# Side-chain replacements in a minibinder against YabP

The starting design is a 63-residue helical minibinder directed at YabP, a sporulation protein from Bacillota.

Starting design: PLEGETPAERAARRARKRRRLARMRRQLMRDLREGRDTMSDEELLELFNVFLRDYRRVAAEAQ

Target: MSVSGRSNLMQSNSSKHTINLIERKTLCVTAVDEVVSFDDTTVTLSVSDRFLNISGSELSVTKLSLQEGEIVITGDIDAVVYFEQAKRKSVLGRLKK

Backbone model:
């Protein structure tokens, strides 16, 4: 009984975060929530409750899909590092309470 | 530092560069926010590439 009213519950369920680094030249990142910052040697992405920092030189973006949460970065990639968002300590949170 | 530049002049030059770079990053963030629901993936990618080229140029300047 395959009904037509499935309502697209199959919306992108690729919730797994992955990185795929090819030849230190191409990095494919999935489950990206937000681009936090971007400059020519550093890209910072928000992934779940972590930040992902990509460092290198001549960094460019060759694919970007914010609705699918996918980004492909190319260039000379030197480092890929996860760190906790806790580093941003809620100074404004103190003002609230 | 540039030859013959005083410490005050160096600080002012660095401050202008920092403000310009920060303004460029803010512009990118506004464009991404505004374009998230209204622009295609190719258009958003073009925004990134234009920003990056300009950002590299400014970062390399000795202003």
């Amino acid at each position: 009984m395959s009904v037509s009213g499935r309502s697209n519950l199959m919306q992108s369920n690729s919730s797994k975060h992955t990185i795929n680094l090819i030849e230190r030249k191409t990095l494919c990142v999935t489950a990206v929530d937000e681009v936090v910052s971007f400059d020519d040697t550093t890209v910072t992405l928000s992934v779940s409750d972590r930040f992902l920092n990509i460092s290198g030189s001549e960094l460019s973006v060759t694919k970007l899909s914010l609705q699918e949460g996918e980004i492909v970065i190319t260039g000379d990639i030197d480092a890929v590092v996860y760190f906790e968002q806790a580093k941003r300590k809620s100074v404004l949170g103190r003002l609230k309470k | 530092p540039l030859e013959g530049e005083t410490p005050a002049e160096r600080a002012a030059r660095r401050a202008r560069k920092r403000r310009r770079l920060a303004r460029m990053r803010r512009q990118l963030m506004r464009d991404l926010r505004e374009g998230r629901d209204t622009m295609s993936d190719e258009e958003l990618l073009e925004l990134f590439n234009v920003f990056l080229r300009d950002y590299r140029r400014v970062a390399a300047e000795a202003q």

All structures and outcomes here are predicted, and none is measured.

The binder lies against target residues 33–40 and 58–67, which are mostly strand, and its helix 2 supplies most of the contact. Along that helix, D41 meets target S65, L44 meets target L66, and L45 rests on target V61 and T62. Binder F48 touches the hydrophobic target residues F38, V61 and L64, while binder L52 lies against target F38, D40 and S60.

Farther along, binder Y55 contacts target D39, and binder R56 leans on target D40 while hydrogen bonding to the backbone of target E58 and L59. From helix 1, binder R36 reaches target L66.

Each trial makes replacements in the baseline, the best binder so far, which at first is the starting design.

## Trial 1: L52A

Once the L52A variant is made, the binder is predicted to bind more loosely. Leucine spans target F38, D40 and S60, whereas alanine offers only a methyl group, and the variant cannot be placed reliably on the target. Lost packing is the likely cost. The baseline keeps L52.

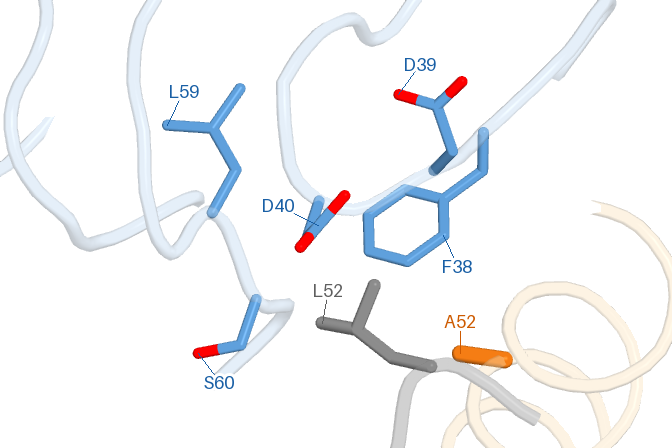
L52A beside target F38, D40 and S60, with the old side chain in gray, the new one in orange and target residues in blue. The close-ups each come from a single predicted structure, whose polar contacts are dashed; the text counts only contacts that most of the models share.

## Trial 2: L45Y

Once L45Y is made, the binder is expected to grip the target more loosely than the baseline does. Leucine fits against target V61 and T62, but the tyrosine variant has no well-defined binding mode. A large, rigid ring may be hard to accommodate against this strand, and L45 stays.

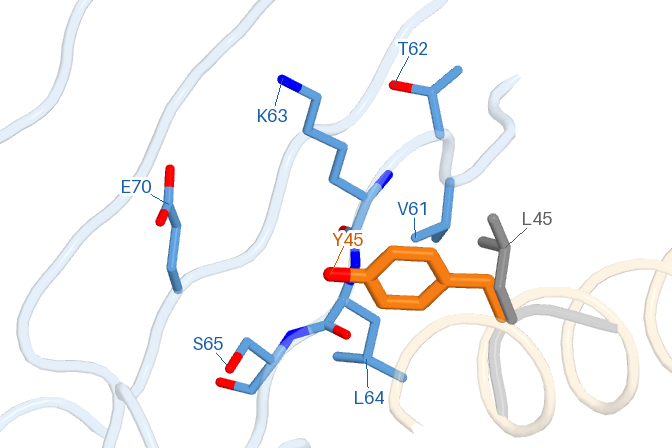
L45Y, laid onto the earlier design's pose, with target V61, T62, K63 and L64.

## Trial 3: F48D

Following F48D, the modelled complex is less stable. Phenylalanine sits among target F38, V61 and L64; with aspartate, the binder's position is uncertain. Burying a carboxylate among nonpolar side chains strips away its water without supplying a partner, which plausibly explains the loss. The replacement is dropped.

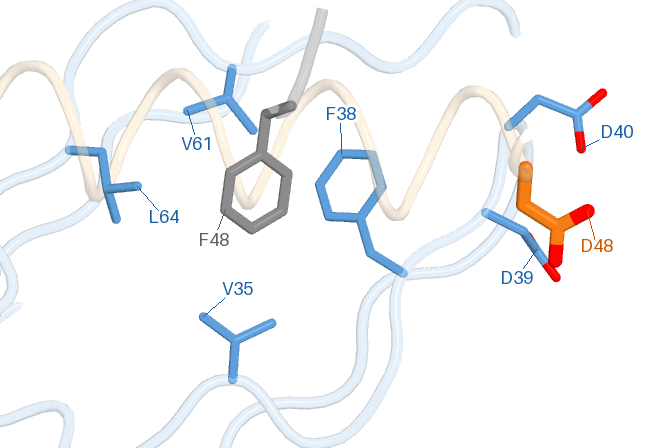
F48D, superimposed on the earlier design's pose, with target V35, F38, V61 and L64.

## Trial 4: L52M+Y55N

Consider L52M+Y55N. Relative to the baseline, the predicted affinity is lowered. A flexible methionine replaces the branched leucine beside target F38, D40 and S60, and a short amide replaces the ring against target D39. No dependable new contacts emerge, and either replacement could be responsible. Neither is kept.

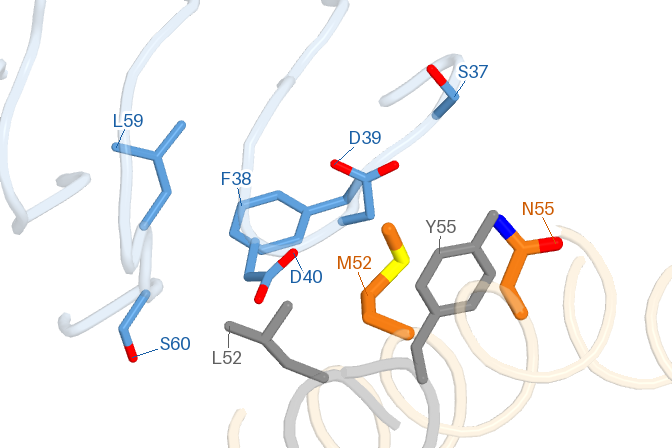
L52M+Y55N with target F38, D39, D40 and S60.

## Trial 5: L45G

Binding after L45G is predicted to be weaker. Glycine removes the side chain that meets target V61 and T62, and the variant finds no clear seat. Because glycine also tends to destabilize helices, the cost may lie both in packing and in helix 2 itself. The baseline is unchanged.

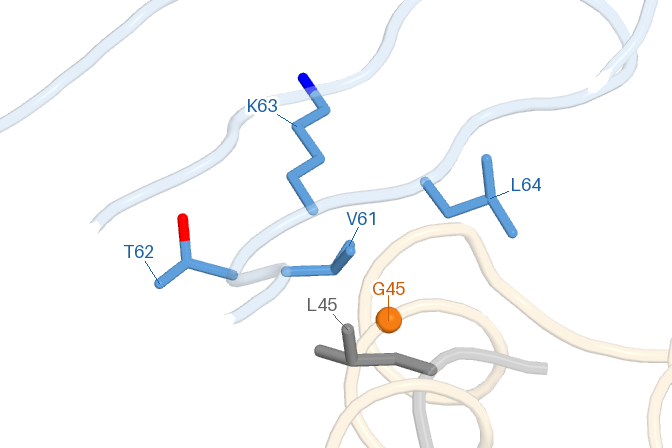
L45G with target V61, T62, K63 and L64.

## Trial 6: L28M+Y55N

Once it carries L28M+Y55N, the binder is computed to bind more loosely. Binder L28, on helix 1, only grazes target F38, while binder Y55 lies against target D39. The new contacts are unresolved. Y55N has now appeared in two weaker variants, which casts suspicion on losing the ring without isolating that effect. The pair is set aside.

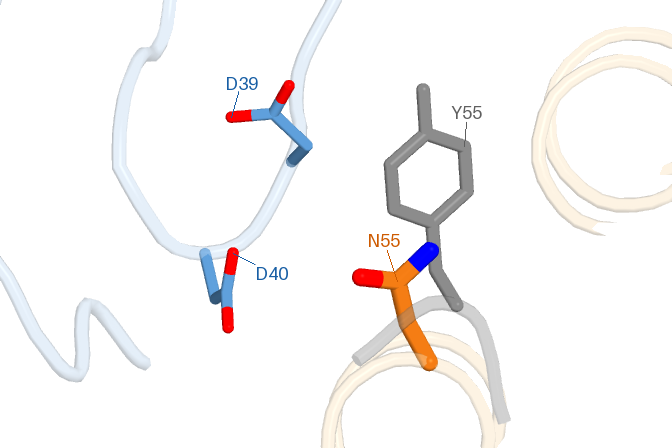
Y55N with target D39 and D40.

## Trial 7: T6S+R26A

Once T6S+R26A is made, the binder is expected to grip about as tightly as the baseline does. Binder position 6 is in a loop and position 26 in helix 1, and neither touches the target consistently before or after. The backbone of binder R36 gains a hydrogen bond to target Q67, with no evident benefit. The baseline stays as it is.

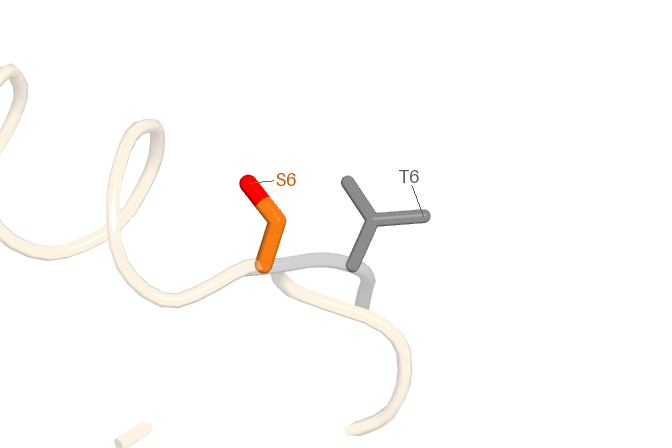
T6S, with no target residue near enough to be drawn.

## Trial 8: L45F

Following L45F, the complex is predicted to be less stable. Leucine's contacts with target V61 and T62 give way to an uncertain arrangement. Phenylalanine is tyrosine without the hydroxyl, so that group is unlikely to be the whole problem in L45Y. With glycine also weaker, the site appears to prefer intermediate bulk, and leucine remains.

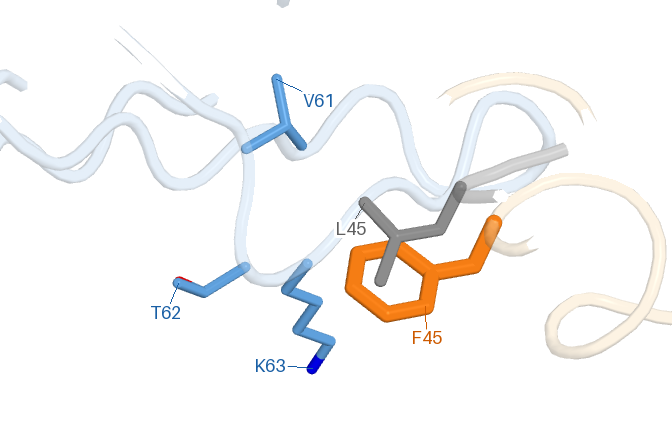
L45F with target V61, T62 and K63.

## Trial 9: F51L+R56H

Consider F51L+R56H. The computed affinity falls below that of the baseline. Binder F51, on helix 2, only brushes target F38, but binder R56 contacts target D40 and bonds to the backbone of target E58 and L59. Histidine is shorter and mostly neutral, so it probably cannot do the same. The variant has no trustworthy placement, however, and F51L may contribute. Both are discarded.

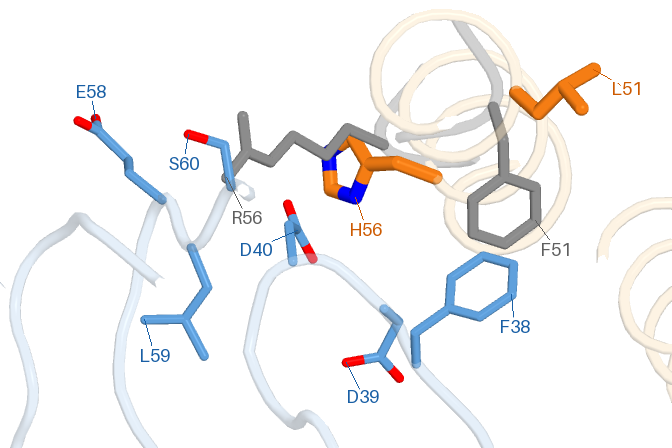
F51L+R56H with target F38, D40, E58 and L59.

## Trial 10: R36M+L45Y

Predicted binding after R36M+L45Y is weaker. In the baseline, binder R36 meets target L66 and binder L45 meets target V61 and T62; where their replacements sit is unclear. L45Y is unfavorable alone, so we learn only that R36M does not rescue it. Neither carries forward.

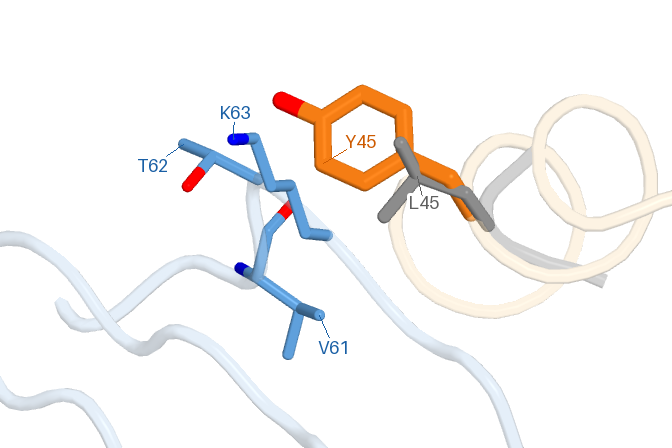
L45Y, overlaid on the earlier design's pose, with target V61, T62 and K63.

## Trial 11: L45A+L52M

Once the L45A+L52M variant is built, the modelled binder holds the target more loosely. One leucine covers target V61 and T62, the other target F38, D40 and S60, and without them no definite binding mode appears. Alanine may be too small at binder position 45, although its effect cannot be separated from that of L52M. Both leucines stay.

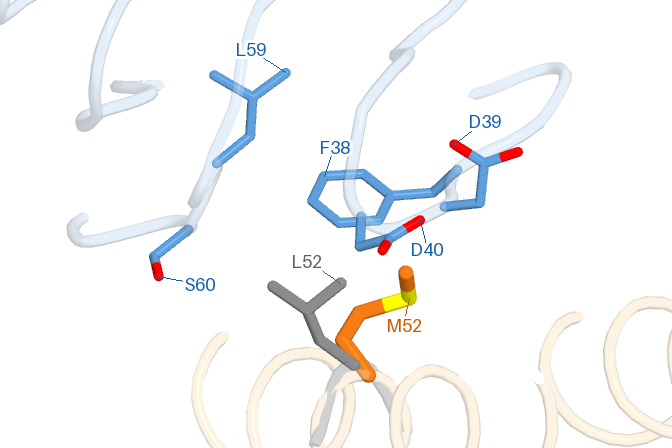
L52M, laid onto the earlier design's pose, with target F38, D40 and S60.

## Trial 12: N49I+R56F

Once N49I+R56F is made, the predicted grip is looser than the baseline's. Binder N49, on helix 2, makes only marginal contact with target V61, whereas binder R56 bonds to the backbone of target E58 and L59. The new geometry is uncertain, but a phenyl ring can neither donate those bonds nor complement the charge of target D40. That is a plausible cause, with the part played by N49I unknown. The pair is rejected.

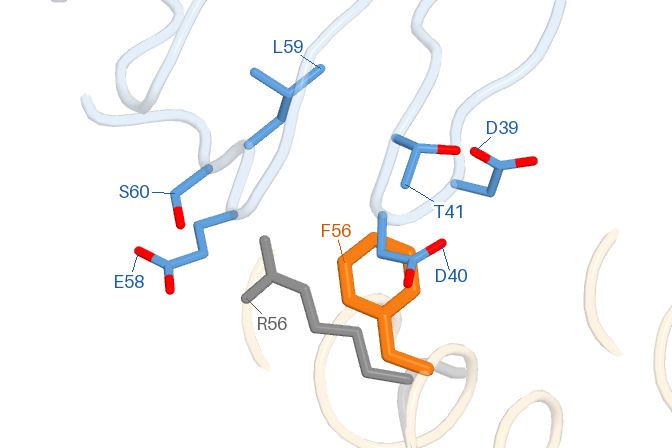
R56F, superimposed on the earlier design's pose, with target D40, E58 and L59.

## Trial 13: R36P+R56H

Following R36P+R56H, the computed complex is less stable. The binder gives up one arginine against target L66 and another at target D40, E58 and L59, and it no longer docks convincingly. Proline may distort helix 1, histidine may lack reach, or both may matter. The starting design remains the baseline.

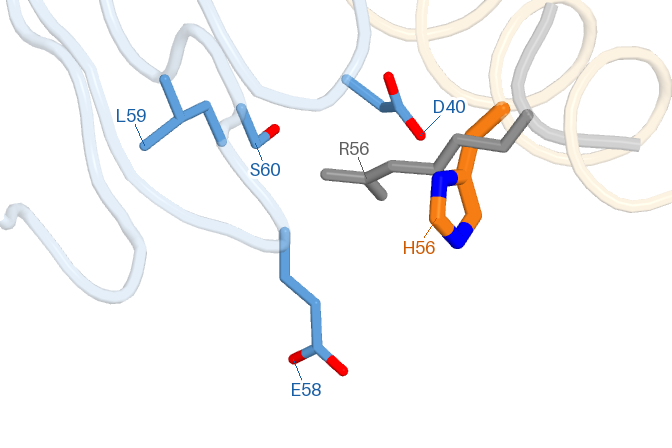
R56H with target D40, E58, L59 and S60.

## Trial 14: N49H

Consider N49H. Relative to the baseline, the predicted affinity is greatly raised. Where asparagine scarcely reaches target V61, histidine forms a hydrogen bond to its backbone. The imidazole ring extends a little farther, which may be what lets it engage this strand.

Helix 1 changes too: binder R25 gains contact with target D39, binder L28 with target F38, and binder M29 with target S37, while binder R36 loses its packing against target L66. The gain may therefore reflect both the new bond and a better seating of the whole binder. The N49H variant becomes the baseline.

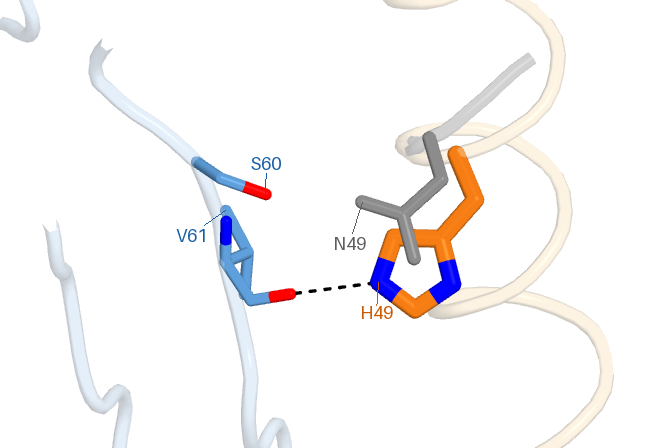
N49H with target S60 and V61.

## Trial 15: F51Y

Binding after F51Y is predicted to be much weaker. In the new baseline, binder F51 rests against target F38 and D39. Tyrosine instead hydrogen bonds to the backbone of target F38, while binder L28 and M29 lose their packing against that residue and binder F48 loses target V35. Satisfying the hydroxyl seems to cost more in hydrophobic packing than the bond repays. F51 is retained.

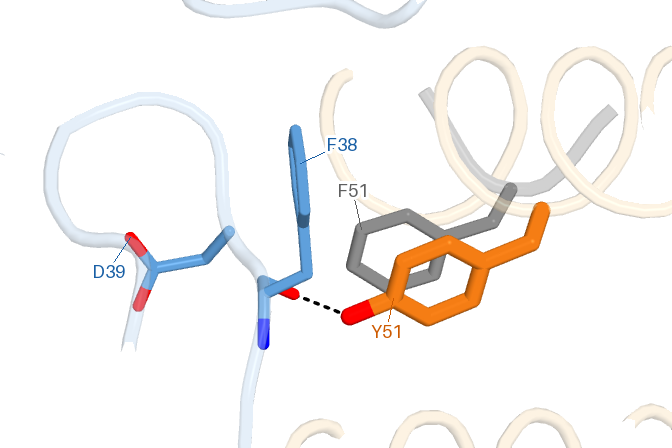
F51Y with target F38 and D39.

## Trial 16: R36V+H49W

Once it carries R36V+H49W, the binder is expected to bind far more loosely. Binder R36 only skims target D33 and L66 in this baseline, whereas binder H49 bonds to the backbone of target V61. The variant cannot be positioned with confidence. Bulky tryptophan probably fails to reproduce histidine's bond, though valine, a poor helix former, may add to the loss. Neither is kept.

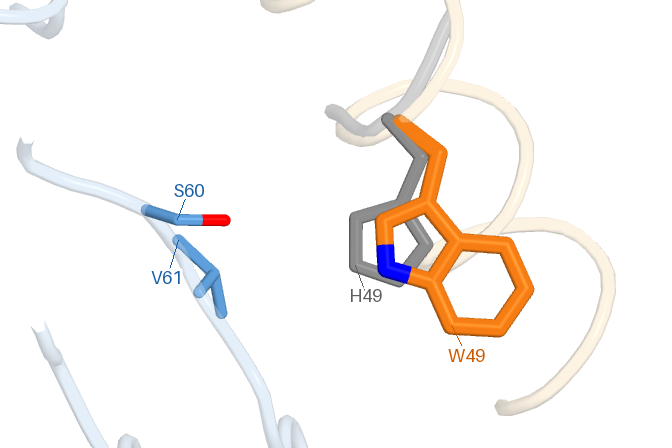
H49W, overlaid on the earlier design's pose, with target S60 and V61.

## Trial 17: Y55I

Once Y55I is made, the binder is predicted to grip much more loosely than the baseline does. Tyrosine lies across target D39 and D40, while the isoleucine variant has no settled orientation. A long ring with a polar tip probably suits these acidic residues better than a short, nonpolar branch. A need for reach would also fit the weaker Y55N pairs. Y55 stays.

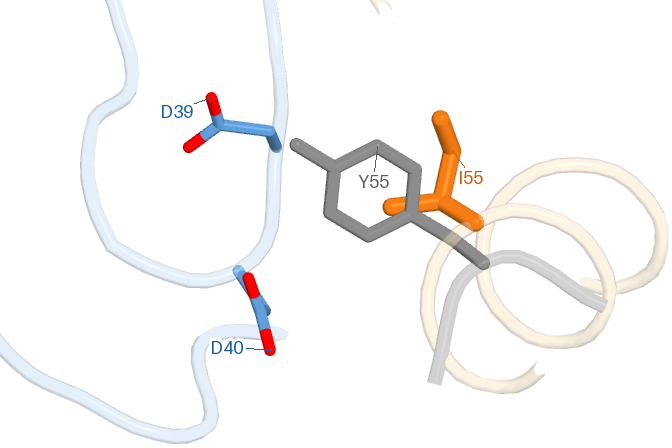
Y55I with target D39 and D40.

## Trial 18: M29I+F48V

Following M29I+F48V, the modelled complex is far more stable. On helix 1, methionine contacts target S37 and F38, whereas isoleucine lies along target V35, V36 and S37. On helix 2, valine keeps phenylalanine's contacts with target F38 and V61 but gives up target V35 and L64.

Elsewhere, binder L32 now meets target V35, and binder R36 bonds to the backbone of target D33 and L66, while binder D41 loses contact with target L64. A smaller residue at binder position 48 may let helix 1 settle closer, and unlike aspartate, valine keeps the site nonpolar. Neither replacement is tested alone, so the credit belongs to the pair, and both are carried forward.

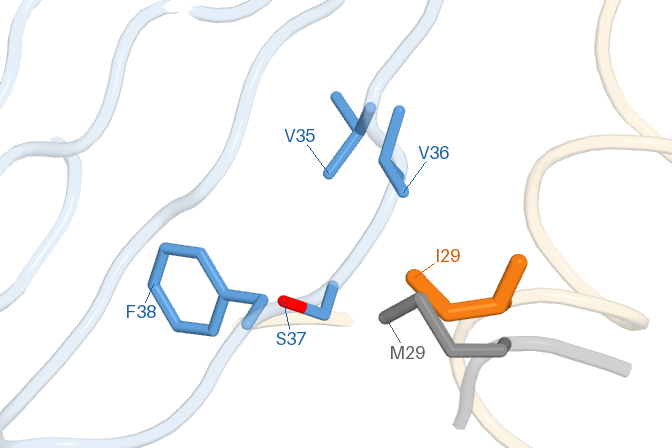
M29I with target V35, V36, S37 and F38.

## The design with M29I+F48V+N49H

The best design combines these three replacements and is predicted to bind far more strongly than the start, with a confidently modelled interface.

Final design: PLEGETPAERAARRARKRRRLARMRRQLIRDLREGRDTMSDEELLELVHVFLRDYRRVAAEAQ

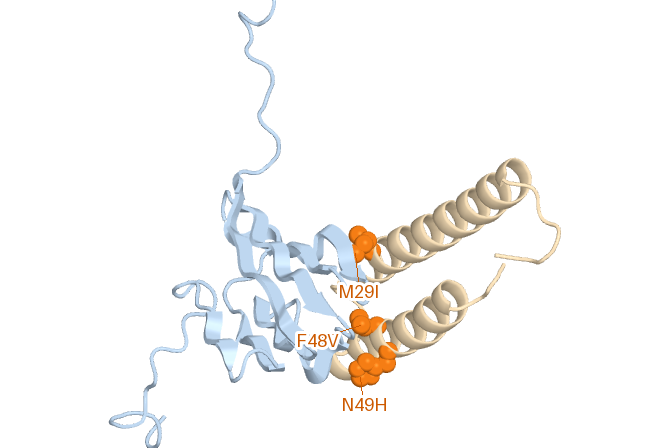
The whole final complex, with the target in pale blue, the binder in pale orange and the M29I+F48V+N49H side chains as orange spheres.

## What YabP wants from a binder

The predictions favor a hydrophobic center of well-fitted side chains. Binder L28, V48, F51 and L52 gather around target F38, binder I29 and L32 cover target V35, and binder L45 and V48 meet target V61. Leucine suits binder position 45, and valine serves at 48 when paired with isoleucine at 29.

Around this center, they favor polar groups that reach the target's backbone: binder H49 to target V61, binder R56 to target E58 and L59, and binder R36 to target D33 and L66. The acidic target residues take long polar or positive partners, with binder Y55 hydrogen bonding to target D39, and binder R56 and R33 forming salt bridges with target D40 and E34, respectively.

On the binder, the predictions disfavor aromatic rings or glycine at 45, aspartate at 48, tyrosine at 51, alanine at 52 and isoleucine at 55. Replacing R56, or putting tryptophan at 49, also looks unfavorable, although that evidence comes only from paired replacements. A new hydrogen bond appears to help when the surrounding hydrophobic packing is preserved or extended.